Reading a designed binder against the DinB-like protein of Fibrella

What does a lone lysine ask of a binder when it sits on a strand between a tryptophan and a histidine? That is the most distinctive spot on this target, the DinB-like domain-containing protein from Fibrella, and the binder facing it is a minibinder of 76 residues. Every structure and outcome here is computed; none is measured.

Target sequence: MQYVSSVIWTKIQAKVAYTTLCRYVWLNQTNSIRLMTLATARPDVLGAIQHITDWFNSPGLADAWTRPQGEKWTIEQEVAHLLRSTYGLVQLYGEPARVNWRPTDRPSRSYDEIVAQYNAGLEQLPPTTNAAIRETQPKSLVEQNTAWHQTLAAVEALLPTLSDMDLTGNTVWKHPILGPVTGLEMLFFTTHHTYHHLASLKRKQGNDER

Starting binder sequence: MEFTDEEVEAWRERMGGALRLQVEAGWDLTPDERAFLALVDAGESTETLRQHLRDHPALGSFLKNAWDAFVPPKNA

Folding the sequences together gives this model.
Amino acid sequence: MQYVSSVIWTKIQAKVAYTTLCRYVWLNQTNSIRLMTLATARPDVLGAIQHITDWFNSPGLADAWTRPQGEKWTIEQEVAHLLRSTYGLVQLYGEPARVNWRPTDRPSRSYDEIVAQYNAGLEQLPPTTNAAIRETQPKSLVEQNTAWHQTLAAVEALLPTLSDMDLTGNTVWKHPILGPVTGLEMLFFTTHHTYHHLASLKRKQGNDER
Amino acid sequence: MEFTDEEVEAWRERMGGALRLQVEAGWDLTPDERAFLALVDAGESTETLRQHLRDHPALGSFLKNAWDAFVPPKNA
């Protein structure tokens, strides 16, 4: 039975509000472990992306932008990497890419399983230097801040167009480390990856060049 | 599309390793990936691998433009 009345929309709004309230209470507990689920994945990935957006307003960032970090990426190089990977989400969920989605009845892995499997896979690969990635064209802080805001806006517009079944019922691509990933699994990966790089960027911002 | 020796040799090691892990996990490889891994396993030259990537632009473009976004170097 299809409901098109205000009663249907009121029930949906109440369910979303209840889920949001439970997550809000959990997030405000000082020693609670954060849990990512299907119910929270969309707001959680947007929250992660928003934290990078807020970080772009950090004092002193312009001075730190290209500061050498020894053998590690500069802040500029790391932001370029993060922007490419985050915009990849827009590309994977955009209309042109949906023809490549494959139906699946496999349950999505949990957030913790995705993180553990990704890290374990990276550890099994031979090390390389940054030499293969040093040929990216440099971009200014202003350019990348602008591109990041555009990426956030695109993700904000896109995620509400995808149902829970769209996210859990399809693999969206074959990740080189994680294998075929569902839309939900890709949101978990993106959230983890974003916070990993936020912590790294803040650490590099505090470093002093000698 | 241009590929440096350093890029191709890094991909020999890390993309080759990733494809090998995928085979061990039972995931299918695309024909281009399967052929690339076969060249890696045969110990083919940098130029042979480079030419394979030029001849298969979907794989070559992925490695050049997207690979490091999902498989970063260890000293990022």

The lysine is the target's K174, with W173 and H175 beside it. In the starting model, the binder's E33 forms a salt bridge with it, and Q22 hydrogen-bonds to it. Around this strand lie the target's loops, rich in proline (P126, P127, P176), and a helix carrying H81, R84 and S85. The binder meets them with its first helix, its fourth helix and its C-terminal tail. Each mutant below is compared with the incumbent, the best design so far.

Q: On the binder's first helix, R14 becomes lysine, and in the tail V71 becomes alanine. What does R14K + V71A do?

A: The mutant is a poorer predicted binder, so the incumbent stays. R14 packs against the target's L125 and T128 and its side chain hydrogen-bonds to the backbone of P126; K14 keeps its charge but only hovers near L125 and T128. V71 rests on P176 and I177, and A71 loses both. The likely reason is lost side-chain surface, though the two edits cannot be separated.

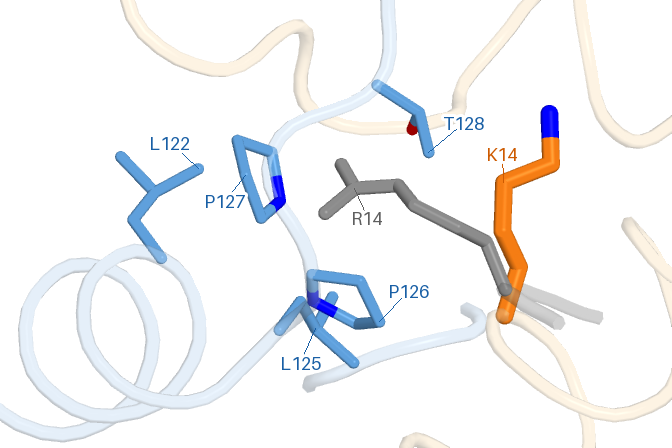
Binder edit R14K, old side chain gray and new one orange, beside the target's L125, P126 and T128 in blue. Dashes in these pictures mark polar contacts in a single prediction; the text counts only contacts that most of the models share.

Q: Two edits fall on the fourth helix: N65S + W67F. Does a smaller aromatic ring at 67 matter?

A: Predicted affinity rises, and this mutant becomes the incumbent. Both W67 and F67 pack on the target's P176, while residue 65 stays loosely near R84 either way. A18 of the binder now reaches P176 too, and N75 gives up a hydrogen bond to the backbone of E71. Perhaps the smaller ring leaves room for A18, but nothing isolates it from N65S.

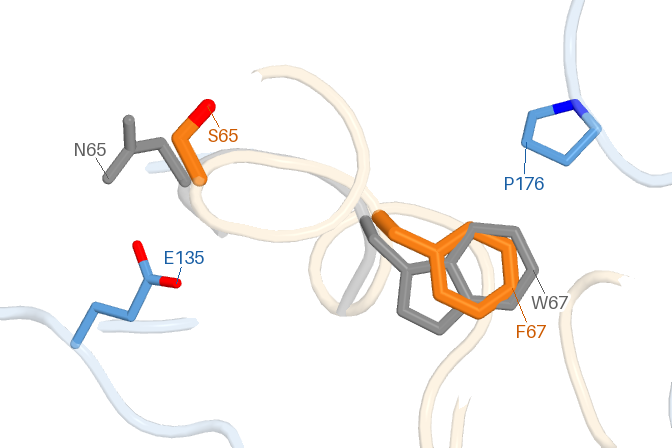
Binder edits W67F and N65S near the target's P176 and E135.

Q: Next along the same helix, A69K + F70Y adds a charge and a hydroxyl. How does the target receive them?

A: This is a poorer predicted binder, and the incumbent stands. Y70 keeps its predecessor's contacts with S85, W173, H175, M186 and F189, and adds a side-chain hydrogen bond to the backbone of S85. K69 still packs on R84 and S85 and gains a hydrogen bond to Q91. One possible cost is a positive lysine set against the positive R84; the new contacts alone would not suggest a loss.

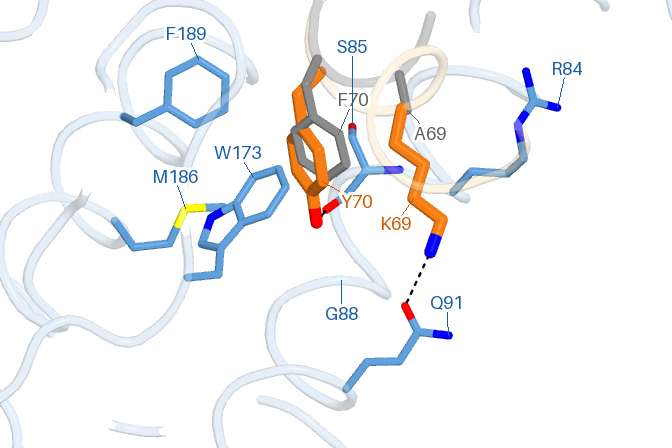
Binder edits F70Y and A69K among the target's S85, Q91, W173 and F189.

Q: What follows from L29F + K74I, one edit in the loop after the first helix and one in the tail?

A: Predicted affinity falls steeply, and the incumbent is kept. L29 lies loosely near the target's K174, and K74 near E123, P127 and T128. The model finds no trustworthy placement for the mutant, so its new contacts cannot be read. Isoleucine has no charge to offer the acidic E123, which may contribute, but the share of each edit is unknown.

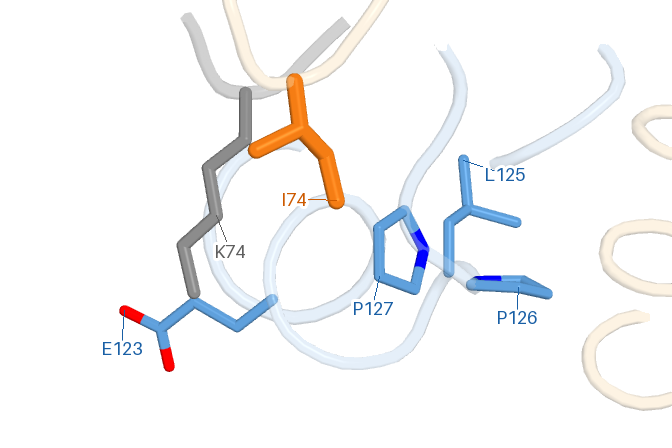
Binder edit K74I facing the target's E123, P126 and P127.

Q: W27, in the loop after the first helix, and P73, in the tail, both become serine. What does W27S + P73S change?

A: The mutant is a far poorer predicted binder; the incumbent holds. W27 covers the target's G179 and P180, and P73 lies on W73, T129 and N130. With serines there, the modelled complex has no dependable pose. Serine is small and polar, so a loss of nonpolar surface at both ends of the interface is a reasonable inference.

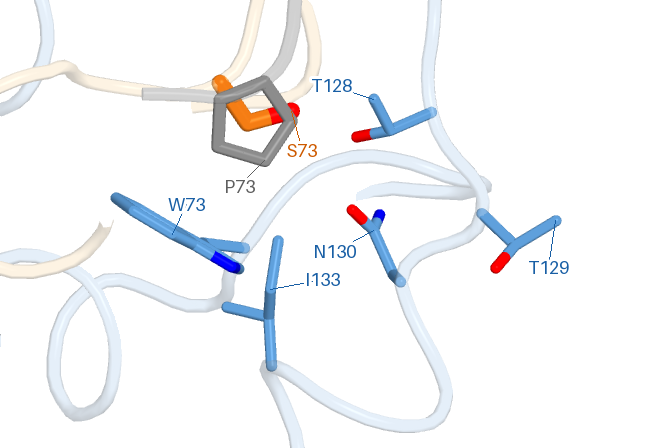
Binder edit P73S by the target's W73, T129 and N130.

Q: E13Y + Q22L + E33M replaces polar side chains on the first and second helices. Can the site do without them?

A: By prediction, no: affinity falls by a large margin, and the incumbent stays. E13 packs on the target's P126. Q22 hydrogen-bonds to K174 and to the backbone of P176, while E33 forms its salt bridge with K174. The mutant has no reliable pose, but neither leucine nor methionine can answer a lysine's charge, which probably hurts. The tyrosine's part remains unclear.

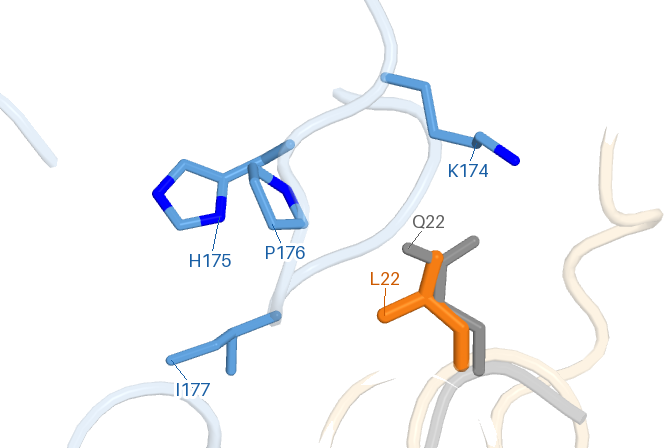
Binder edit Q22L, laid onto the earlier design's pose, near the target's K174 and P176.

Q: What of S65N + N75D, which returns asparagine to position 65 and puts an acid in the tail?

A: It is a better predicted binder and takes over as the incumbent. Residue 65 stays loosely near the target's R84 before and after. N75 lies near E71, K72, W73 and N130, whereas D75 is close only to K72. A negative charge near a positive one may help, although the contact is loose and the edits came together.

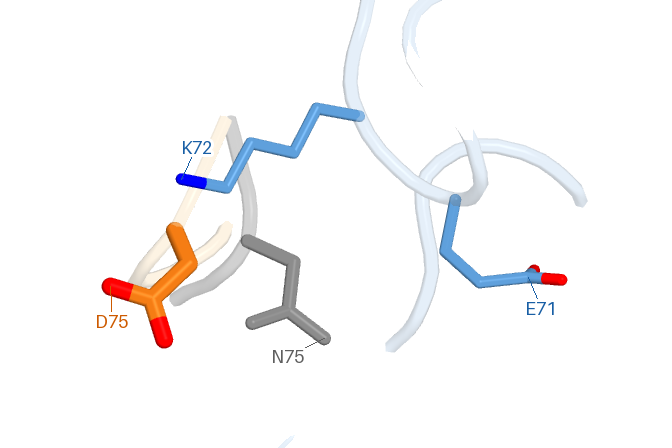
Binder edit N75D near the target's E71 and K72.

Q: Three edits arrive at once, two on the first helix and one in the tail: E13K + R14E + P72D. Where does this rearranged charge lead?

A: To a much poorer predicted binder, leaving the incumbent in place. K13 packs on P126 just as E13 does. E14 loses L125 and the backbone of P126, bonding instead to T128 and the backbone of T129. D72 trades packing on H81 for hydrogen bonds with H81, Y118, H193 and H197. The contacts do not explain so large a drop, and no single edit can be blamed.

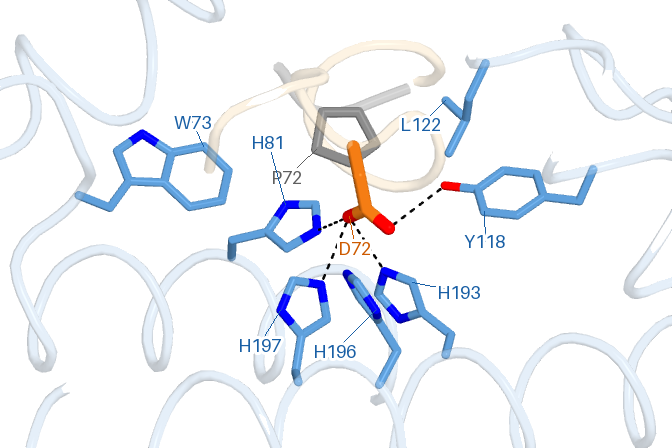
Binder edit P72D among the target's H81, Y118, H193 and H197.

Q: With R14D + E33F, an acid replaces a base on the first helix and an aromatic ring replaces an acid on the second. What is the result?

A: Predicted affinity falls sharply; the incumbent remains. R14's packing on L125 and T128, its hydrogen bond to the backbone of P126, and E33's salt bridge with K174 are all at stake. The mutant has no confident placement, so their fate is not seen directly. Phenylalanine cannot replace the charge that E33 offers K174, a likely part of the loss.

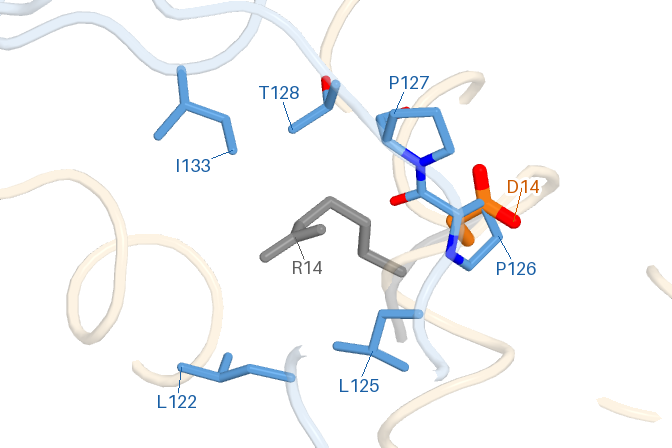
Binder edit R14D, laid onto the earlier design's pose, near the target's L125, P126 and T128.

Q: Suppose position 14 takes an aromatic ring while the final residue gains a hydroxyl: R14Y + A76S?

A: The mutant is a far poorer predicted binder, and the incumbent survives. Y14 packs on L125, P126 and T128, but R14's hydrogen bond to the P126 backbone is gone. S76 still touches W73 and bonds to K204 through its backbone, yet loses a backbone pairing with W73. Elsewhere, Q22 no longer packs on K174, nor F70 on H175 and F189. The missing polar contact at 14 may matter, but it is not isolated.

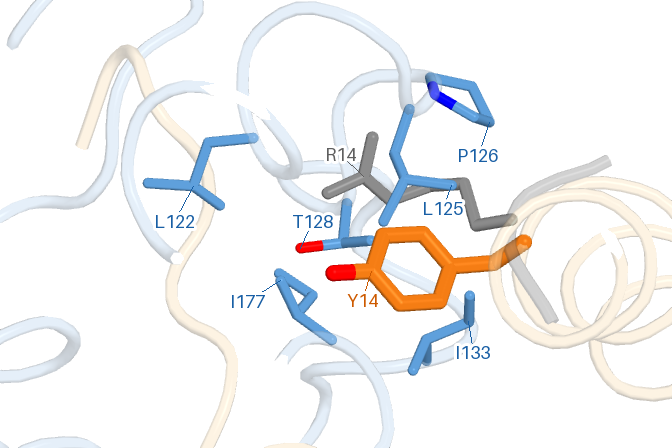
Binder edit R14Y against the target's L125, P126 and T128.

Q: N65I + D75E puts a greasy side chain on the fourth helix and a longer acid in the tail. Is the extra length useful?

A: Not by this prediction: the mutant is a poorer binder, and the incumbent stays. I65 gains a backbone hydrogen bond to R84. E75 moves from the neighborhood of K72 to that of S200, and A76 loses its contacts with W73 and K204. The longer acid may disturb the tail, though N65I could share the cost.

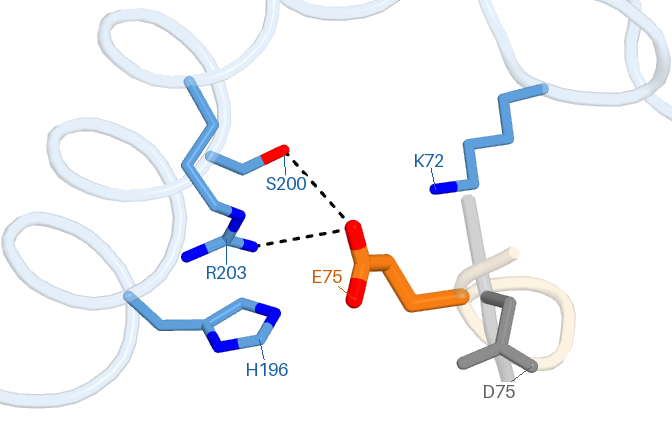
Binder edit D75E near the target's K72 and S200.

Q: What does Q22R + F67W do, with a positive charge on the first helix and tryptophan back on the fourth?

A: Predicted affinity drops heavily, and the incumbent is retained. Q22 hydrogen-bonds to K174 and to the backbone of P176; F67 packs on P176. No dependable pose emerges for the mutant. An arginine beside the target's lysine would set like charges together, a plausible cause, but the tryptophan may also contribute.

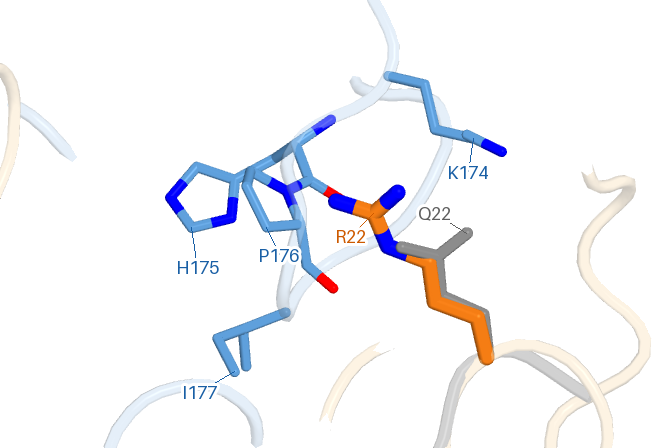
Binder edit Q22R, laid onto the earlier design's pose, by the target's K174 and P176.

Q: D28E + V71I lengthens two side chains, each keeping its character. Does more reach bring more binding?

A: The mutant is a poorer predicted binder, so the incumbent is unchanged. E28 keeps the backbone hydrogen bond to K174. I71 holds P176 and I177 and also reaches L125 and H175, while W27 gains a hydrogen bond to the backbone of L178. These contacts look richer, not weaker, so they do not explain the result.

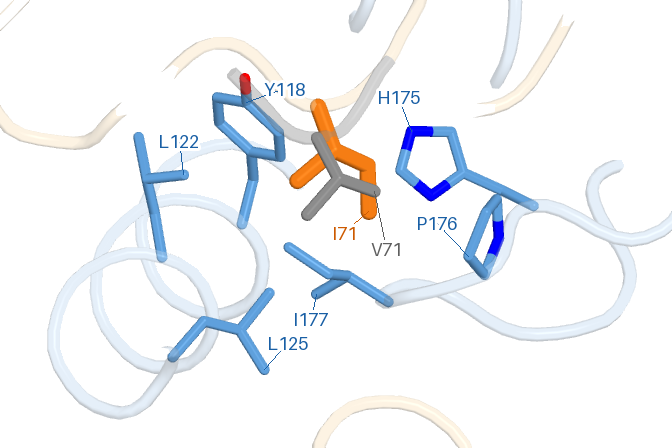
Binder edit V71I among the target's L125, H175, P176 and I177.

Q: E13K + A58E + D68W touches the first helix once and the fourth twice. What happens when an acid at 68 becomes a large aromatic?

A: The prediction favors it: this is a better binder and the new incumbent. K13 still packs on P126, and residue 58 has no steady target contact in either form. W68 keeps the packing on I133 and the backbone hydrogen bond to H81. Nearby, A10 now packs on T128, and R14 bonds to the backbone of L125. Tryptophan's larger nonpolar surface may help, but the credit is shared among the edits.

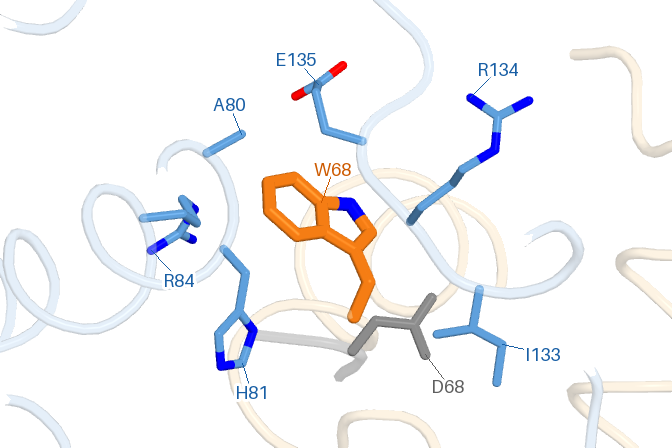
Binder edit D68W by the target's A80, H81, I133 and E135.

Q: A66T + F70Y gives two neighboring positions on the fourth helix a hydroxyl. How does the site respond?

A: Predicted affinity rises, and the mutant becomes the incumbent. T66 sits loosely near R84 and W173. Y70 packs on S85, W173, H175, P176 and F189, and its side chain hydrogen-bonds to the backbone of S85. A ring that also carries a polar group suits this mixed surface, a fair inference, though A66T came with it.

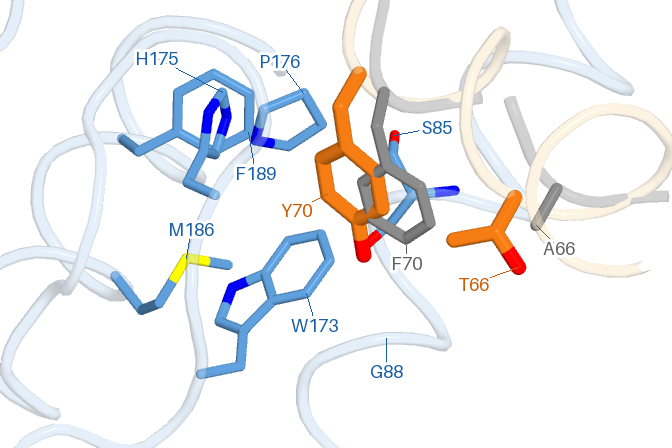
Binder edits F70Y and A66T near the target's S85, W173, H175 and F189.

That last mutant is the overall best, and a far better predicted binder than the starting design.

Final binder sequence: MEFTDEEVEAWRKRMGGALRLQVEAGWDLTPDERAFLALVDAGESTETLRQHLRDHPELGSFLKNTFWAYVPPKDA

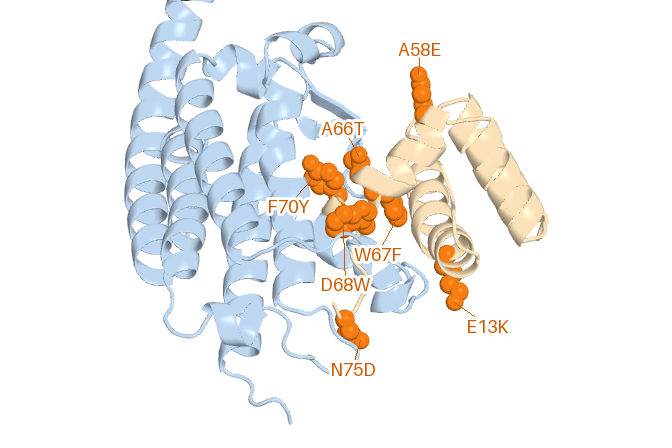
The whole final complex, with the target pale blue, the binder pale orange and the side chains changed from the start as orange spheres.

So what does this target want from a binder? Because every mutant carries several edits, these lessons are what the predictions favor, not proofs about single residues. Around the target's K174, they favor an acid at 33 and a neutral polar glutamine at 22; mutants with greasy replacements at either, or a positive charge at 22, all fare far worse. At 14, facing L125, P126 and T128, arginine is favored: lysine, acids and tyrosine all appear in losing mutants.

Along the fourth helix, the predictions favor aromatics: phenylalanine at 67 on P176, tryptophan at 68 near H81 and I133, and tyrosine at 70 against W173 and S85. Tyrosine at 70 also appears in a losing mutant, beside A69K, so its company matters. In the loop and tail, W27 and P73 supply nonpolar surface that serine does not replace, and valine at 71 is favored over both a smaller and a larger neighbor. K74 suits the acidic E123, and aspartate at 75 does better than glutamate in the mutants tried.

What is best avoided is stripping the charge that answers K174, placing positive charge beside it, or trading large nonpolar contacts for small polar ones. And a richer set of modelled contacts is no guarantee of a better prediction.